# A nanobody against a Paenibacillus elgii DUF4097 protein

Target, a DUF4097 domain-containing protein from Paenibacillus elgii: MLCACTKLQNIQDLWTKQVNIQKSIKPDQIDTIVLDGNNAETVEITQGNSDEILIHLSGNASSKIADGVNVNAETSANTLTLGIHPLDGSENGVTLSDLNLTIQLPEKRWSSIHAKATHGNLHVARIKTDELLLNTSSGSIKTEKLETGKLELTTKYGAALVSSIQGDSIALQTQTGNIEASDFKAKPSPSIQRTVPLN

Starting nanobody: QVQLVESGGGLVQAGGSLRLSCTASGRTIDDYVMAWFRQAPGKEREFLATVSISGRNTYYMDSVKGRFTISRDKGKNTVYLQMDSLKPEDTAVYYCTALGDPDEDSEYWGQGTQVTVSS

Predicted complex (target, then binder):
Amino acid sequence: MLCACTKLQNIQDLWTKQVNIQKSIKPDQIDTIVLDGNNAETVEITQGNSDEILIHLSGNASSKIADGVNVNAETSANTLTLGIHPLDGSENGVTLSDLNLTIQLPEKRWSSIHAKATHGNLHVARIKTDELLLNTSSGSIKTEKLETGKLELTTKYGAALVSSIQGDSIALQTQTGNIEASDFKAKPSPSIQRTVPLN
Amino acid sequence: QVQLVESGGGLVQAGGSLRLSCTASGRTIDDYVMAWFRQAPGKEREFLATVSISGRNTYYMDSVKGRFTISRDKGKNTVYLQMDSLKPEDTAVYYCTALGDPDEDSEYWGQGTQVTVSS
């Protein structure tokens, strides 16, 4: 029950509900993760201690959508596709969400991990994969302690930060924001790219 | 349609402070990432800062980090830019922007407010 007796309470507290969704998925033959983190404020992908893929969606969502928010997980061949569902705004445009998505992966070398977050921050740590592709627009991307073949980080209005990486090819792109790379070891020569806005 | 109106600009001495406001009408900006840009005469438009939908995550360009603070008041349909330790090179028209889904090309811009910093 929302308490109206205070009259001084922040109106956003009256329009949101808590979300706490947990799933576990057996990795079986999965070697590829495709994650659509649209409408999450943060997306974190890390190596966990379980032999299962652990997914945790938590935070607050608009009361309009909170009861219908879930994590969609679909497996086809060797690919696990993850997304947050449903995330449609209302016709009035009053949709408040403050969702955090955490994926903990079993320790193994993945073939490919692709993650998007349109307006959210992406954090990937302690992952081994042949290919890691991370894309956001209005958020920052931070990676650390990676072992990859190909690493690509792309954002528009945020930073691309990499530390403690071993990889064959590294591409970092932002239209605005800092590009920082440190503590990397690459057998071939890595490349680091910075995109400056064309005004 | 979102209509953004900036206010709070004006003339201020170097070292001074101003607080810019950006108020939306027509529809809420509570589900948009909000940003501030500026454009000085004869220069390209410069991105300054963003604030997340929740208001808890911010990002600043190095040129303003530590001096400018972006914030939002959820439910008041308003975004702020607190500008401290102002310098003459901060003189510009300041724009508030609602950043939409890149796939829909839905960026909304205000008309701007002038900030002039005298030495």

The site consists mostly of target loops, including those bearing E41, T95, H119, S138, Y157 and T176, with strand residues such as D98 alongside. Numbering is sequential along each chain and follows no antibody scheme.

All structures and outcomes here come from computation, not from measured binding. Each variant is built on the incumbent, the best design so far, and compared with it.

## 1. R27Y

Binder R27, in CDR1, has no steady contact with the target. In the presence of R27Y, predicted binding appears diminished. The variant cannot be placed with confidence, and the contacts do not explain why.

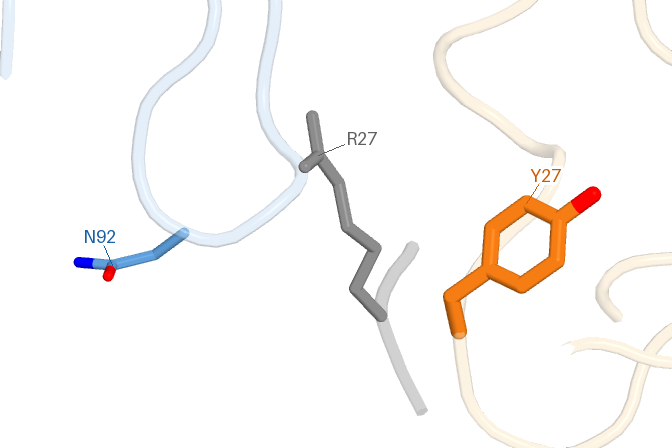
R27Y near target N92, with the old side chain gray, the new one orange and target residues blue. Only one of the repeated predictions is pictured each time, with dashes for its possible hydrogen bonds; the text follows the consensus of the predictions, so the two can differ.

## 2. D31S and V33H

In CDR1, D31 grazes target G93 and T95, while V33 rests against target H119 and S138. What the pair does to modelled binding is weaken it. No reliable pose emerges. Histidine may be too bulky for the valine's place, but the serine could also be responsible.

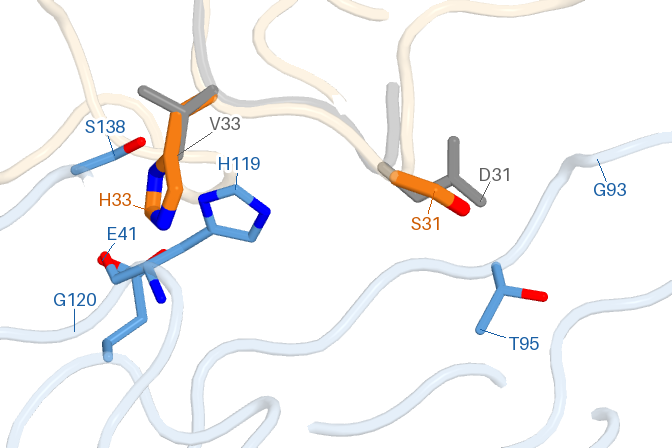
D31S and V33H, overlaid on the earlier pose, with target G93, T95, H119 and S138.

## 3. S52H and N57V

CDR2 residues S52 and N57 both hydrogen-bond to target E41. This variant is predicted to be a weaker binder than the incumbent. Its placement is uncertain. Valine has no side-chain donor and histidine needs more room than serine, so either could disturb the bonding around the carboxylate.

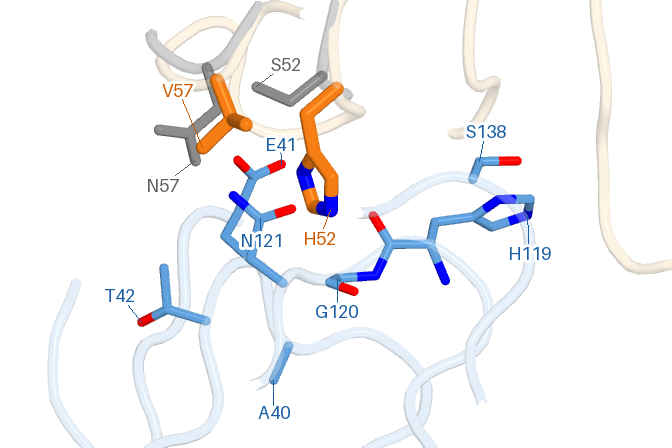
S52H and N57V, overlaid on the earlier pose, with target E41, T42 and H119.

## 4. T50F

T50, in CDR2, only brushes target Y157. Judged against the incumbent, the T50F variant's computed hold on the target is firmer. The new ring lies against target S138, G139 and Y157, probably filling space that threonine leaves empty. T50F is carried forward.

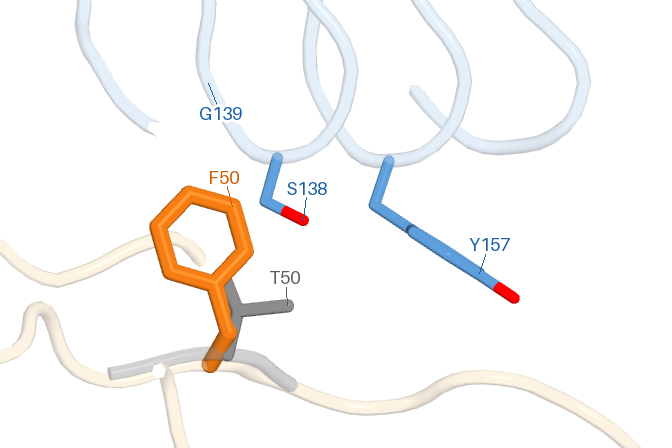
T50F with target S138, G139 and Y157.

## 5. R56H and Y59M

In CDR2, R56 forms a salt bridge with target D98. Binder Y59 covers target G158 and A159 and hydrogen-bonds to the backbone of N178. For predicted binding, the pair is strongly detrimental. The model finds no convincing arrangement. Histidine lacks arginine's reach and dependable charge, and methionine lacks tyrosine's ring and hydroxyl, so either loss could matter.

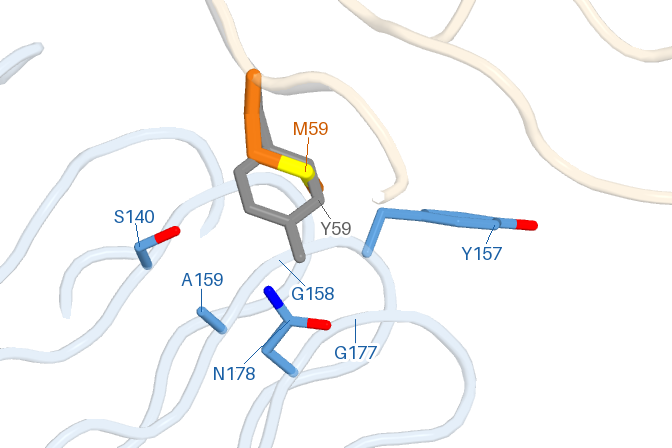
Y59M, overlaid on the earlier pose, with target G158, A159 and N178.

## 6. S52T

Binder S52 hydrogen-bonds to target E41, and threonine retains a hydroxyl while adding a methyl group. In the presence of S52T, modelled binding appears greatly diminished. The pose becomes unreliable. Together with the histidine variant, this suggests that the position has little room for anything larger than serine.

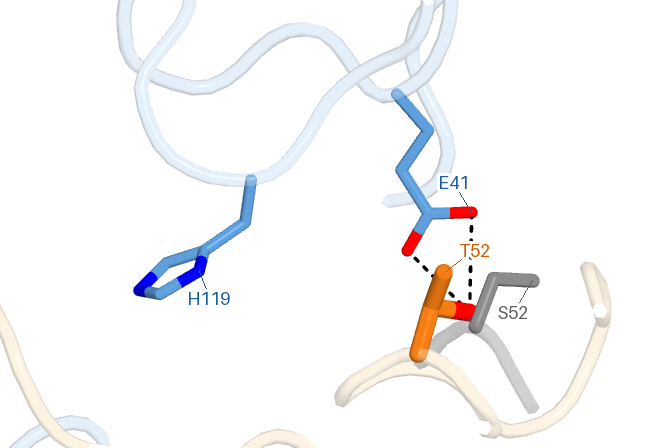
S52T with target E41 and H119.

## 7. D31E and D101E

Binder D31 lightly touches target S90, V94 and T95, and D101, in CDR3, skims target T118 and H119. What lengthening both acids does to predicted binding is weaken it. No pose is well supported, and such marginal contacts offer no clear explanation.

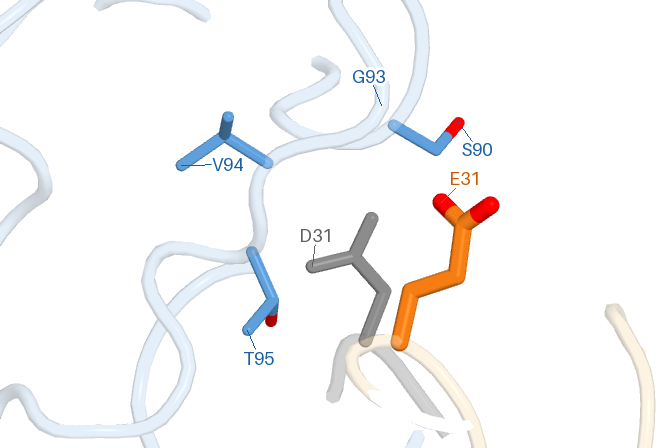
D31E with target S90, G93, V94 and T95.

## 8. S54L and L99V

S54, in CDR2, hydrogen-bonds to target E41 through backbone and side chain, and sits against D98. In CDR3, L99 leans on target Y157. This variant is expected to be a much weaker binder. Its position on the target is unresolved. Leucine puts a hydrocarbon beside acidic groups, while valine may fall short of the tyrosine; their effects cannot be separated.

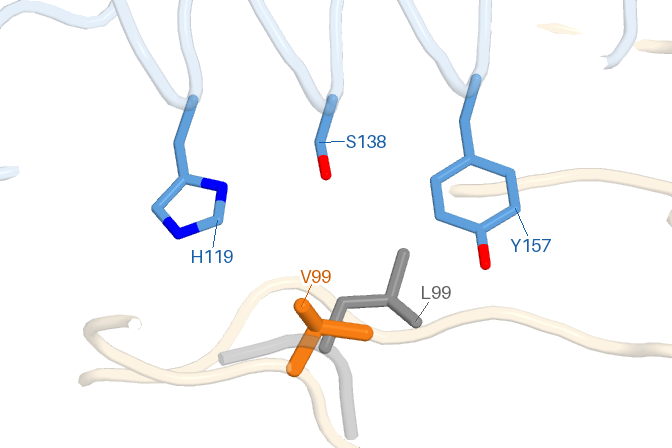
L99V, overlaid on the earlier pose, with target H119, S138 and Y157.

## 9. D31N and S106G

Binder D31 has only glancing contact with target S90, V94 and T95, and S106, in CDR3, has no lasting partner. Judged against the incumbent, this variant's predicted hold is firmer.

N31 hydrogen-bonds to the backbone of target V94 and to T95, against which it also nestles. G106 makes no steady contact. An amide can donate hydrogen bonds where a carboxylate cannot, a plausible reason for the gain, although glycine may help indirectly. Both changes are kept.

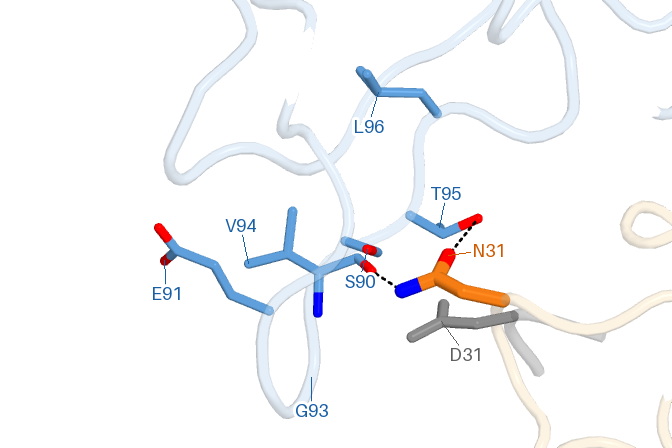
D31N with target S90, V94 and T95.

## 10. I53R and G100Y

I53, in CDR2, lies against target S97 and H119, and its backbone hydrogen-bonds to E41. G100, in CDR3, scarcely meets target H119. For computed binding, the pair is beneficial.

R53 keeps the backbone bond to target E41 and adds a bond to the backbone of N39. The backbone of Y100 bonds to target H119. CDR3 also exchanges partners: the backbones of P102 and E104 now bond to target K156, while D103 loses its salt bridge with target K116 and E107 releases target K156 and Y157. The gain may reflect this resettling as much as either side chain. Both changes join the incumbent.

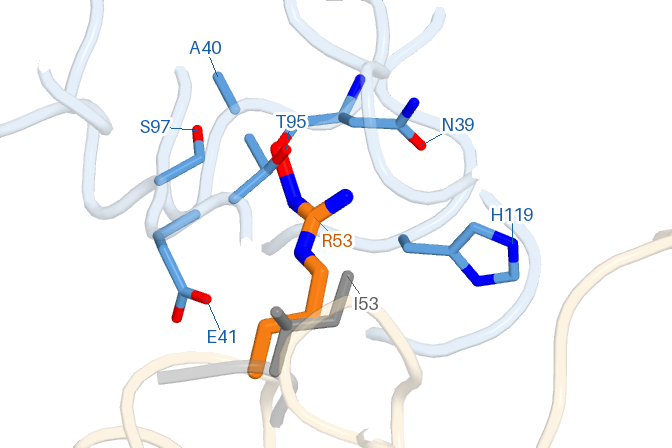
I53R with target N39, E41, S97 and H119.

## 11. Y59F and D105E

Binder Y59 covers target G158, A159 and G177 and bonds to the backbone of N178. In CDR3, D105 forms a salt bridge with target K156 and a hydrogen bond to Y157. In the presence of both changes, predicted binding appears sharply diminished.

F59 preserves the packing but, having no hydroxyl, loses the bond to target N178. E105 finds no steady partner. Either loss of polar contact could account for the decline.

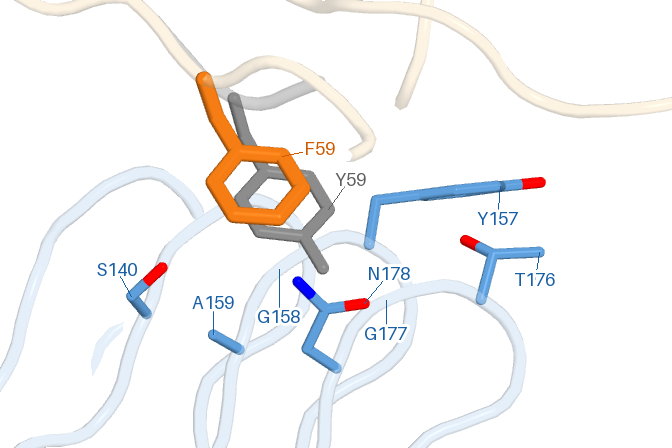
Y59F with target G158, A159, G177 and N178.

## 12. F50T and D105G

Binder F50 lies against target S138, G139 and Y157, while D105 engages target K156 and Y157. What these changes do to modelled binding is weaken it greatly.

T50 only grazes target Y157, and G105 only grazes K156. Binder F47 also loses its contact with target Y157, although E107 regains a hydrogen bond there. Undoing T50F probably costs packing, and removing the acid may add to the damage.

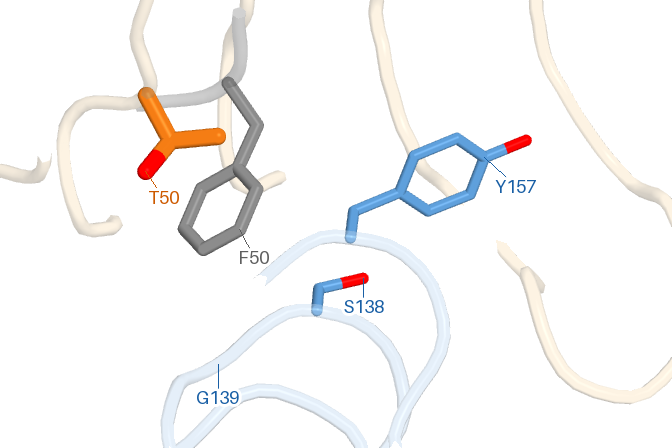
F50T with target S138, G139 and Y157.

## 13. D105E and E107D

Binder D105 pairs with target K156 and bonds to Y157, whereas E107 now has no steady contact. This variant is predicted to be a stronger binder.

E105 gives up the salt bridge but makes a backbone hydrogen bond with target Y157 and a further bond to Q175, which its extra length may help it reach. D107 remains unengaged. Elsewhere, binder R27 gains a salt bridge with target E91, and P102 leaves target S137. D105E also appears in variant 11, so its value may depend on the hydroxyl of Y59 or on E107D. Both changes are carried forward.

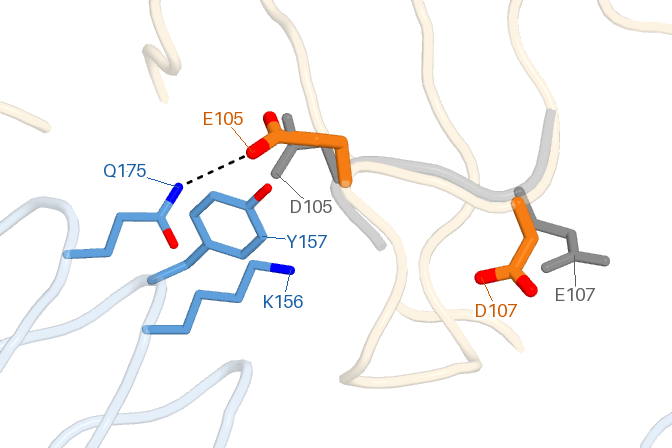
D105E and E107D with target K156, Y157 and Q175.

## 14. L99A and E104R

Binder L99 rests on target Y157, and E104 makes a backbone hydrogen bond with target K156. Judged against the incumbent, this variant's expected hold is far looser. No trustworthy pose is found. Shortening L99 may again leave a gap, and arginine brings positive charge near the lysine, but neither change is tested alone.

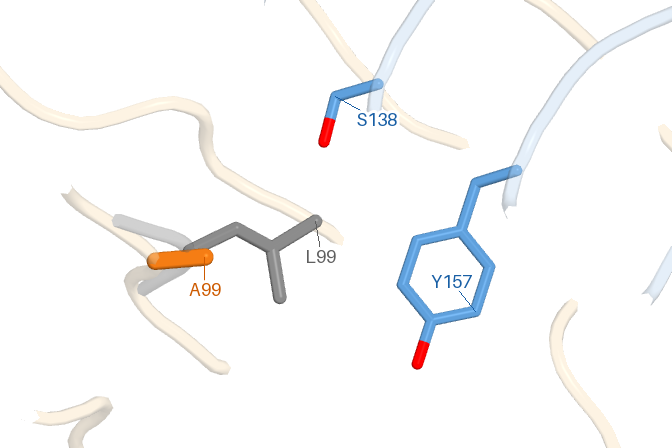
L99A, overlaid on the earlier pose, with target S138 and Y157.

## 15. R53P and P102D

Binder R53 lies along target N39, bonding to its side chain and backbone, and makes a backbone bond with E41. Binder P102 sits against target T118 and makes a backbone bond with K156. For predicted binding, the pair is severely detrimental.

The pose shifts, leaving P53 against target S97 and D102 just brushing K156. Binder R27 loses its salt bridge, and E104 and E105 lose their backbone bonds. Proline cannot donate a backbone hydrogen bond, and moving it between loops may reshape both.

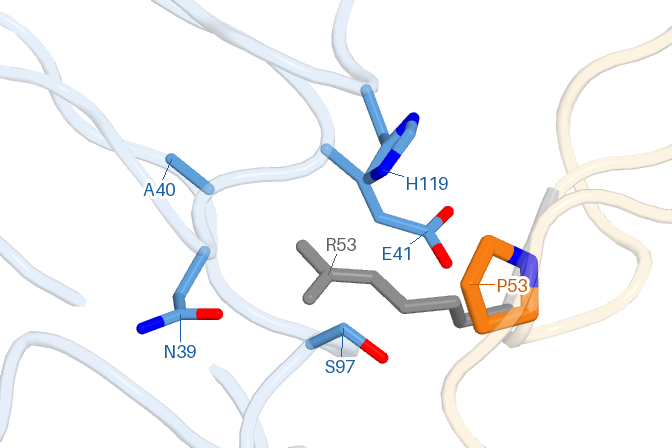
R53P with target N39, E41, S97 and H119.

## What the target wants

The best design is variant 13, predicted to bind far better than the start, with a confidently modelled interface. It carries D31N, T50F, I53R, G100Y, D105E, S106G and E107D.

Final sequence: QVQLVESGGGLVQAGGSLRLSCTASGRTIDNYVMAWFRQAPGKEREFLAFVSRSGRNTYYMDSVKGRFTISRDKGKNTVYLQMDSLKPEDTAVYYCTALYDPDEEGDYWGQGTQVTVSS

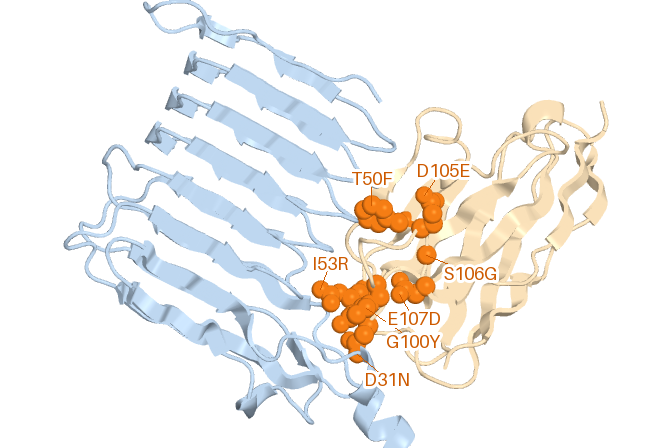
The final complex, with the target pale blue, the binder pale orange and side chains that differ from the start as orange spheres.

The predictions favor hydrogen-bond donors around target E41, supplied by binder S52, S54 and N57, with R53 reaching target N39 and R56 pairing with target D98. Around target Y157 they favor aromatic and aliphatic packing from binder F37, F47, F50 and L99. The evidence is cleanest for phenylalanine at 50 and serine at 52, where single changes isolate the effect.

At the margins, the models favor binder R27 facing target E91, an amide at 31 beside target V94 and T95, and tyrosine at 59 bonding to target N178. In CDR3, they favor backbone bonds from positions 100, 102, 104 and 105 to target H119, K156 and Y157, with E105 also reaching target Q175.

They disfavor enlarging binder S52 and replacing R27 with tyrosine. Less certainly, since these changes come in pairs, they argue against shortening L99, removing the hydroxyl of Y59, putting hydrocarbons at 54 or 57, and introducing proline at 53.